# Designing a nanobody against a single-stranded DNA-binding protein

A tyrosine on one of the target's strands sits amid this binding site, with lysine-bearing loops to one side and an acidic loop to the other. The target is the single-stranded DNA-binding protein of Faecalibacillus intestinalis, possibly just one domain of it, and the binder is a 121-residue nanobody. All structures and binding outcomes here are predictions from modelling, not measurements.

Target sequence: MLNKAFFLGRLTKDPELTKTEKGASRTRFNIAVQKDYVQDGESVDYIPIVCWNRLAESVNLYCYKGRMVQVEAHIQTRSYNDSQGQRKFVMDIIADKVTFLGSGKKDDSSMEENTTNLDVNENSYEIKEDDINF

Starting nanobody: DVQLQESGGGSVQAGGSLTLSCTASGLDPDNHVMGWYRQAPGKERELIATILDEDYPSYKDSVQGRFIITRDNTGDNTKSTVTLQMNRLKPEDTAVYYCNTRDLWYGEETWGQGTRVTVSS

Modelled complex:
């Protein structure tokens, strides 16, 4: 079944790498994605992204506040009970591939920046396929 | 738990300016969107401005260009202060203004007590 999401935006903070008890690397970060139009008083969507393993390490190494990235992801749903016993549902956005882009250029920046990010993304893409221990 | 402390507000003539402030503690500033809602008598509460990072504030069309939201994370990144500078105020801006926080990962919200703003013609 198809489960895909795509985002283009800038990191809101420097990413922070953590390790789980099982030793998996995890990086969480938010990106700011400008809307095509203002909706309910908001012109920017803040998208929380989760990265695992080698992708998490690459994001932590190469990304910084304000860096433009393209994210290919899938959605995972989960639930929890809050302190009042109400069931709450959350959608996690799990990165499958992150393309690191340069700053400042818009529609003509493809060559240099894509080449750099493609090298990292090729490694990250293969990590995603090799990361079968979800 | 997240705690909010609001300040500012009051009465002003049309064309005047006011500044609202909201300090949040007990949160992770990097993962909590902060913003301002307002509610005029008999109307639904509406979102007017939000901010996670100073580079990407967001505004409702009716206040765009007149209101400026800023955010400063202080201390050991354990407190966050959001300021709403309201310029060129109109009678239609009369409302109770509420500070709001929203956790991006869990969606939980916390609301301030509300601050009245009155703009006379």
């Amino acid at each position: 079944m198809l489960n895909k999401a795509f985002f283009l935006g800038r990191l809101t903070k420097d990413p922070e790498l953590t390790k789980t008890e099982k030793g998996a690397s995890r990086t969480r970060f938010n990106i700011a994605v400008q809307k095509d139009y203002v909706q309910d008083g908001e012109s920017v969507d803040y998208i929380p992204i989760v990265c695992w393993n080698r992708l998490a390490e690459s994001v932590n190494l190469y990304c910084y506040k304000g860096r433009m990235v393209q994210v290919e992801a899938h959605i995972q749903t989960r639930s929890y009970n809050d302190s009042q016993g109400q069931r709450k549902f959350v959608m996690d956005i799990i990165a499958d591939k992150v393309t690191f882009l340069g700053s400042g250029k818009k529609d003509d920046s493809s060559m240099e920046e894509n080449t750099t990010n493609l090298d990292v993304n090729e490694n990250s893409y293969e990590i995603k396929e090799d990361d079968i221990n979800f | 738990d997240v705690q909010l402390q609001e300040s500012g507000g009051g009465s002003v003539q049309a064309g005047g300016s006011l500044t609202l402030s909201c300090t949040a503690s007990g949160l992770d500033p990097d993962n909590h969107v902060m913003g301002w809602y307002r509610q005029a008598p008999g109307k639904e509460r509406e979102l007017i401005a939000t901010i996670l990072d100073e580079d990407y504030p967001s505004y409702k069309d009716s206040v765009q260009g007149r209101f400026i939201i800023t955010r400063d994370n202080t201390g050991d990144n354990t407190k966050s202060t959001v300021t709403l500078q309201m310029n060129r105020l109109k009678p239609e801006d009369t409302a109770v203004y509420y500070c709001n926080t929203r956790d991006l990962w869990y969606g939980e919200e916390t609301w301030g007590q509300g601050t009245r703003v009155t703009v006379s013609s």

Residues are numbered sequentially along each chain, not by an antibody scheme. Each design makes one substitution in the current lead, the best nanobody so far, and is compared with it.

## Design 1: L52F

The nanobody's L52, in CDR2, rests against target T12, N30 and Y46, and its backbone hydrogen-bonds to Y46. What happens when it becomes phenylalanine?

Prediction: L52F is disfavored by the calculation. The model finds no reliable binding arrangement, so there are no new contacts to read. A rigid ring may be too bulky for the space that leucine fills.

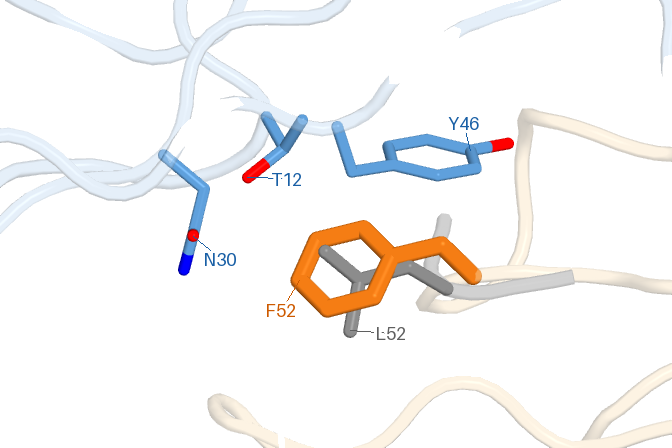
L52F beside target T12, N30 and Y46, with the old side chain gray, the new one orange and target residues blue. These views use one predicted model apiece and draw its polar contacts as dashes; some don't hold up in repeat predictions, and the text doesn't count them.

## Design 2: Y56M

Also in CDR2, Y56 lies across target R10, A32, V44 and Y46, with a backbone hydrogen bond to Y46. How does methionine compare?

Prediction: Binding is expected to be about the same, and the starting nanobody remains the current lead. M56 touches target T12 and Y46. Nanobody L104 gains contact with target N30, while D30 and L52 lose theirs and D53 leaves target T12. A long, flexible, nonpolar chain can apparently stand in for the ring here.

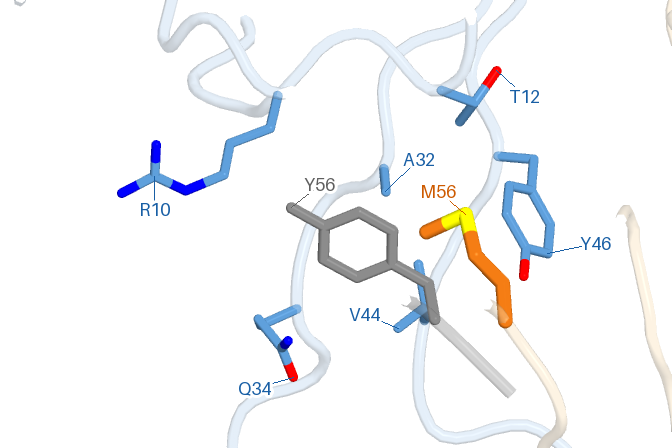
Y56M with target R10, T12, A32, Q34, V44 and Y46.

## Design 3: Y56I

The nanobody's Y56 again starts out against target R10, A32, V44 and Y46. What does isoleucine do in its place?

Prediction: Y56I is predicted to bind more weakly, and no dependable pose emerges. Isoleucine is nonpolar like methionine, but shorter and branched next to the backbone, so shape and reach probably matter as well as hydrophobicity.

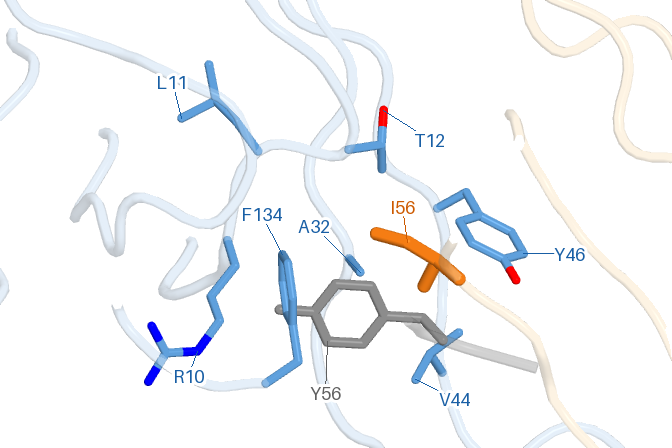
Y56I with target R10, L11, T12, A32, V44, Y46 and F134.

## Design 4: V33Y

V33, in the nanobody's CDR1, sits against target Y46. What follows from replacing it with a tyrosine?

Prediction: The calculation disfavors V33Y and cannot place the nanobody with confidence. Two aromatic rings can stack well, but there may be no room for one where the small valine fits.

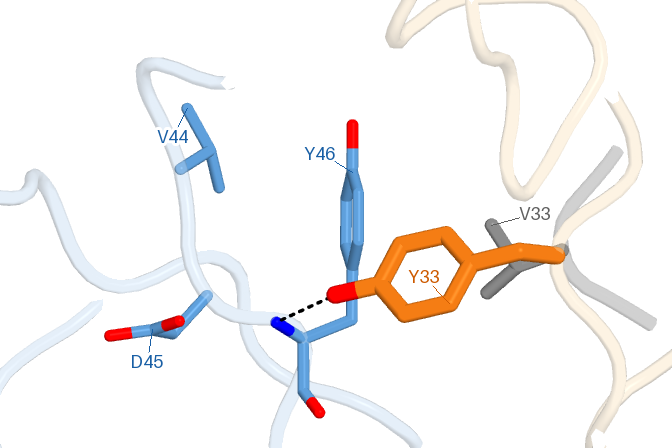
V33Y near target V44, D45 and Y46.

## Design 5: N31D

The nanobody's N31, in CDR1, hydrogen-bonds to target N30. Aspartate has nearly the same shape but a negative charge. How does the exchange affect binding?

Prediction: N31D is predicted to bind more tightly and becomes the current lead. D31 keeps the hydrogen bond and adds a salt bridge to target K13. Nanobody L104 also reaches target N30, while Y56 stops packing against target Y46. The likely gain is a complementary charge beside the lysine, with no added bulk.

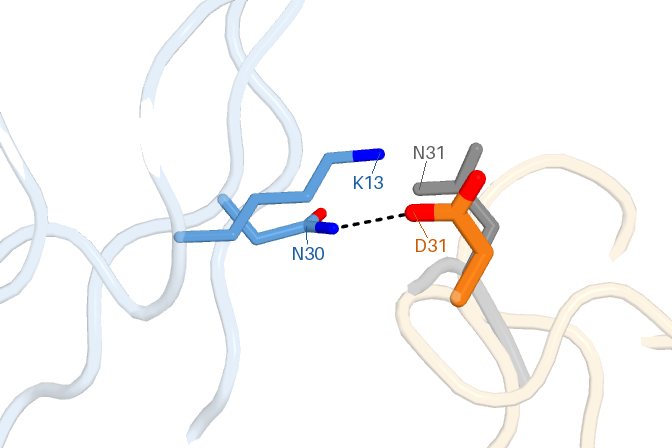
N31D with target K13 and N30.

## Design 6: R102Y

In CDR3, the nanobody's R102 forms a salt bridge with target E42. How does an uncharged tyrosine fare there?

Prediction: Weaker binding is computed for R102Y. Y102 makes no lasting contact with the target. Nanobody D31 picks up a salt bridge to target R28 and Y56 returns to target Y46, but these apparently do not make up for exchanging a charge pair for an idle ring.

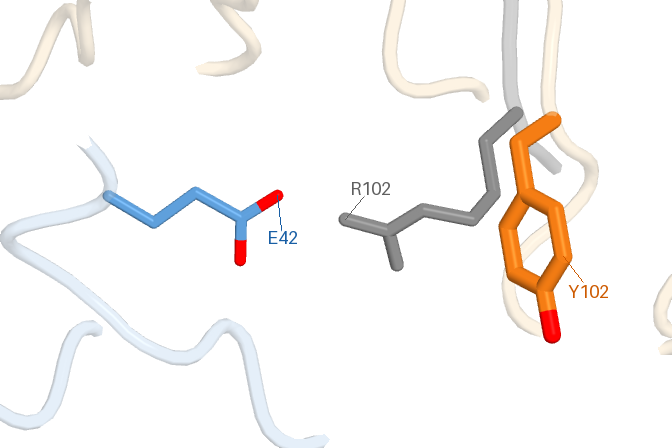
R102Y and target E42.

## Design 7: V33M

The current lead still has V33 against target Y46. What is the effect of methionine, which is longer and more flexible?

Prediction: V33M is strongly disfavored by the calculation, with no trustworthy pose. Taken with the tyrosine result, this suggests that the position suits a compact side chain.

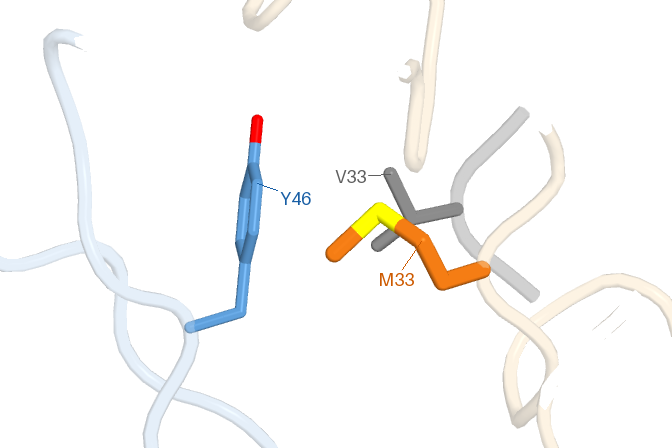
V33M and target Y46.

## Design 8: D30G

In the current lead, CDR1 residue D30 leans on target K13, while its neighbor D31 forms a salt bridge with that lysine. What happens when glycine removes the side chain at position 30?

Prediction: The calculation favors D30G, which joins N31D in the current lead. G30 only grazes target K13. Farther away, nanobody T50 gains packing and a hydrogen bond with target E42, and K60 forms a salt bridge with target D40. The local contacts do not explain the gain, though a more flexible CDR1 might let the nanobody settle differently.

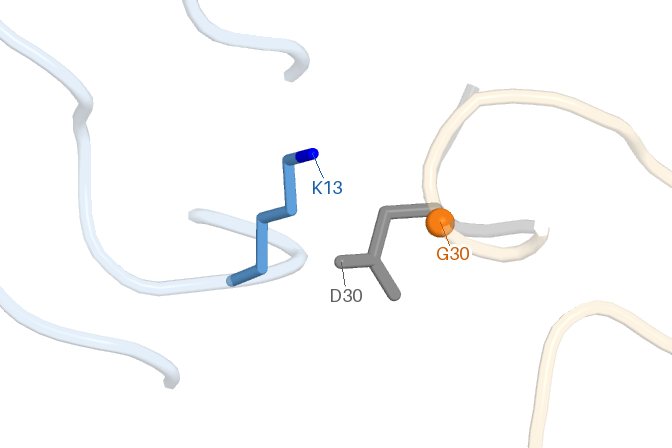
D30G and target K13.

## Design 9: S58D

The nanobody's S58, in CDR2, touches target E42 and hydrogen-bonds to both the backbone and side chain of target S43. How does aspartate behave beside this acidic loop?

Prediction: S58D is predicted to bind more tightly, making the current lead D30G+N31D+S58D. D58 keeps both bonds to target S43 and now rests on target G41, whose backbone pairs with that of nanobody Y59. Target E42 gains contact with nanobody L47 but loses T50 and its salt bridge with R102. A carboxylate is a strong hydrogen-bond acceptor and may hold the loop in a better register, despite the nearby negative charges.

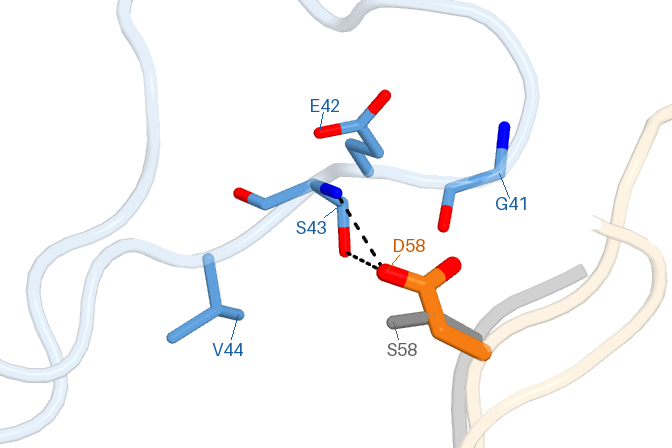
S58D with target G41, E42, S43 and V44.

## Design 10: D55E

CDR2 residue D55 makes a salt bridge with target K65. Glutamate has the same charge on a chain one carbon longer. What difference does that make?

Prediction: D55E is expected to bind much more weakly. The salt bridge survives, but nanobody Y56 comes away from target A32 and Y46, and D61 no longer packs on target D40. Accommodating the extra length may push the neighboring residues out of place.

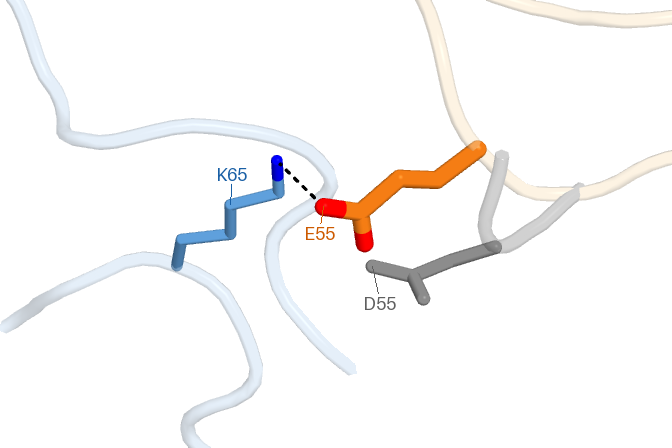
D55E and target K65.

## Design 11: D58N

The nanobody's D58 rests on target G41 and hydrogen-bonds twice to target S43. How does asparagine, its neutral counterpart, compare?

Prediction: The calculation disfavors D58N by a wide margin. N58 keeps both hydrogen bonds but shifts onto target E42, which regains its bonds to nanobody T50 and R102 and loses L47. Nanobody Y59 loses its backbone bond to target G41, and D61 its packing on target D40. This resembles the arrangement with serine, suggesting that the charge is what sets the loop's register.

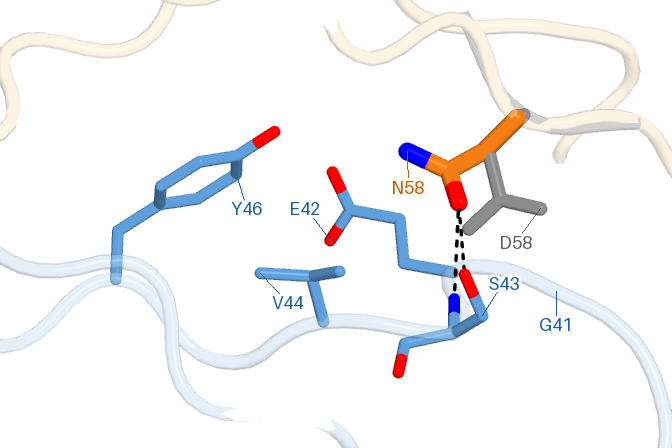
D58N with target G41, E42, S43, V44 and Y46.

## Design 12: Y56E

In the current lead, Y56 covers target T12, A32 and Y46. What does a glutamate do on this patch?

Prediction: Far weaker binding is predicted for Y56E. E56 finds no stable partner, and nanobody D58, Y59 and D61 lose contacts with target G41 and D40. Salt bridges appear from nanobody R102 to target E42 and from E108 to target K88, without rescuing the design. A charged group is probably a poor match for this largely nonpolar surface.

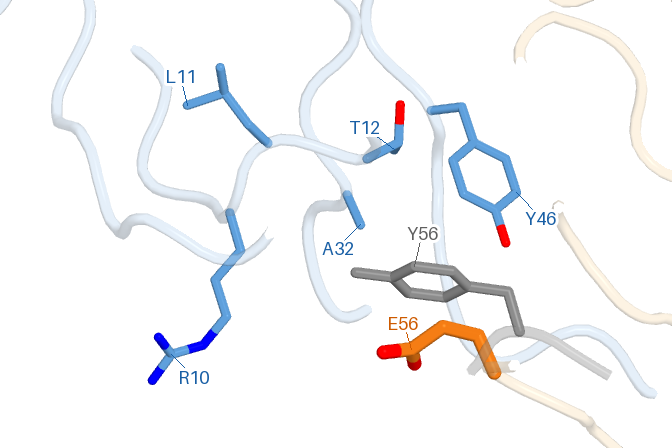
Y56E with target R10, L11, T12, A32 and Y46.

## Design 13: Y56L

The nanobody's Y56 is still in place on target T12, A32 and Y46. How does the nonpolar leucine fare?

Prediction: Y56L is heavily disfavored by the calculation. L56 touches target T12 and F134 but misses A32 and Y46, and nanobody D58 and Y59 let go of target G41. Methionine, tolerated in the starting nanobody, did reach target Y46, so the shorter, branched leucine and isoleucine may be unable to span the patch.

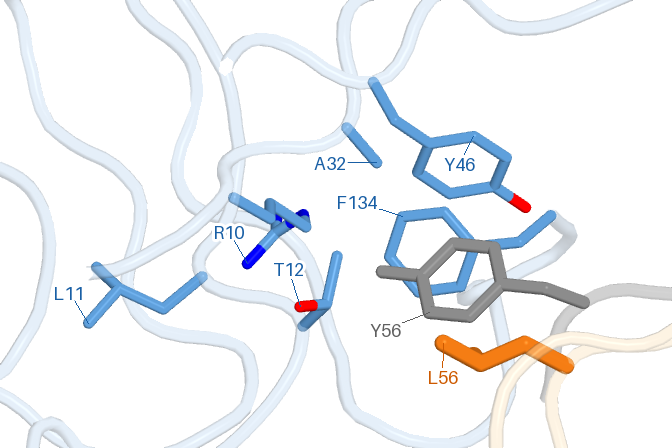
Y56L with target R10, L11, T12, A32, Y46 and F134.

## Design 14: D28N

CDR1 residue D28 only brushes target K13. What happens when asparagine removes its charge?

Prediction: The calculation is essentially indifferent, and D28N is not carried forward. N28 is just as marginal to target K13, and nanobody W105 adds a contact with target V50. This position seems too peripheral for its charge to matter much.

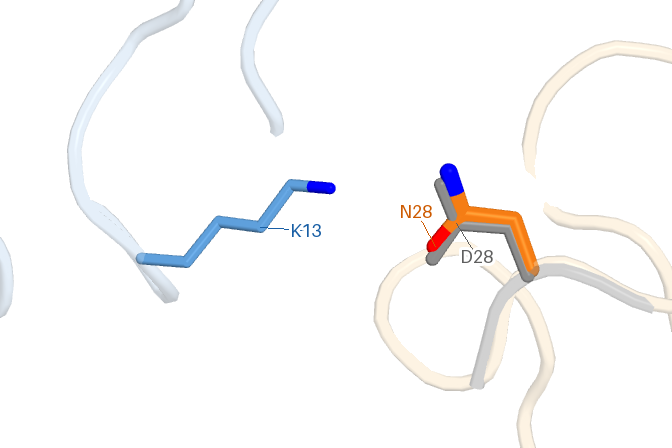
D28N and target K13.

## Design 15: L104F

The nanobody's L104, in CDR3, nestles against target N30 and Y46. How does phenylalanine compare?

Prediction: L104F is predicted to bind more weakly. F104 touches the same two residues, and nanobody W105 gains target V50, so the contacts do not account for the loss. The ring may simply fit less comfortably.

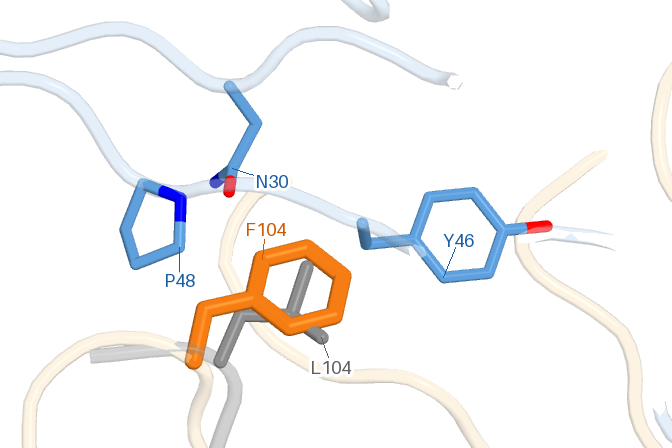
L104F with target N30, Y46 and P48.

## Design 16: V33M

Nanobody V33 still sits against target Y46, but the current lead has acquired D30G+S58D since design 7. What does methionine do in this setting?

Prediction: V33M is again expected to bind much more weakly. This time M33 can be seen touching target Y46, but the backbone bond between nanobody Y59 and target G41 is gone. Nanobody E108 also moves away from the like charge of target D82, which is evidently not enough to compensate. The longer side chain may prop the two proteins apart.

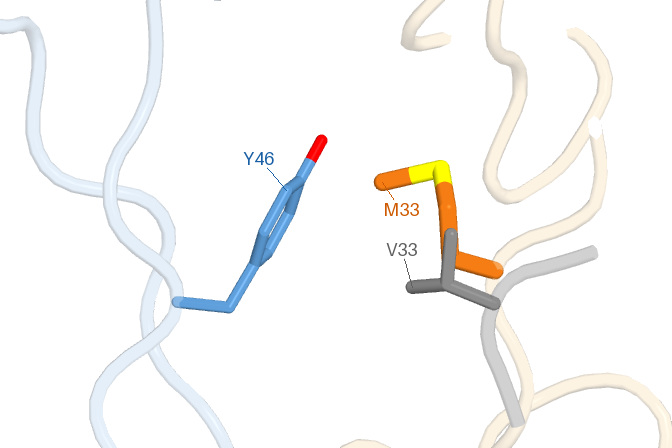
V33M beside target Y46.

## What the predictions favor

The best design overall is D30G+N31D+S58D. It is predicted to bind far more tightly than the starting nanobody, though its modelled interface is only moderately confident.

Best nanobody sequence: DVQLQESGGGSVQAGGSLTLSCTASGLDPGDHVMGWYRQAPGKERELIATILDEDYPDYKDSVQGRFIITRDNTGDNTKSTVTLQMNRLKPEDTAVYYCNTRDLWYGEETWGQGTRVTVSS

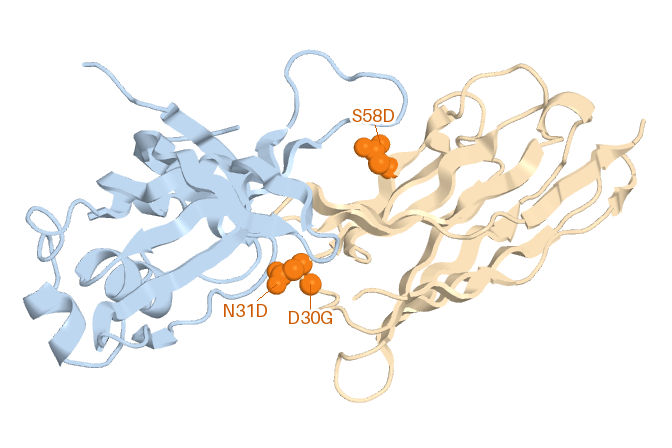
The whole final complex, with the target pale blue, the nanobody pale orange and the side chains that differ from the start as orange spheres.

Target Y46 is the hub, surrounded by nanobody V33, L52, Y56 and L104. The predictions favor keeping valine at 33 and leucine at 52 and 104, since every larger replacement tried is disfavored. Position 56 appears to need reach and a nonpolar surface: tyrosine serves, and methionine matches it in the starting nanobody, whereas isoleucine, leucine and glutamate fall short. Nearby, nanobody W105 lies on target R28, F29 and P48, and Y106 on target Y80, though neither is varied.

At the target's lysines, the predictions favor short acidic side chains: nanobody D31 for K13, and D53 and D55 for K65. Glycine is preferred to aspartate at nanobody position 30. Along the target's D40 to S43 loop, the favored arrangement has nanobody D58 bonded to S43, the Y59 backbone paired with G41, and K60 bridging to D40. Arginine is preferred to tyrosine at 102, although the best design does without its salt bridge.

The changes to avoid, by these predictions, are extra bulk around target Y46, a branched or acidic residue at nanobody position 56, a longer acid at 55, and loss of the charge at 58.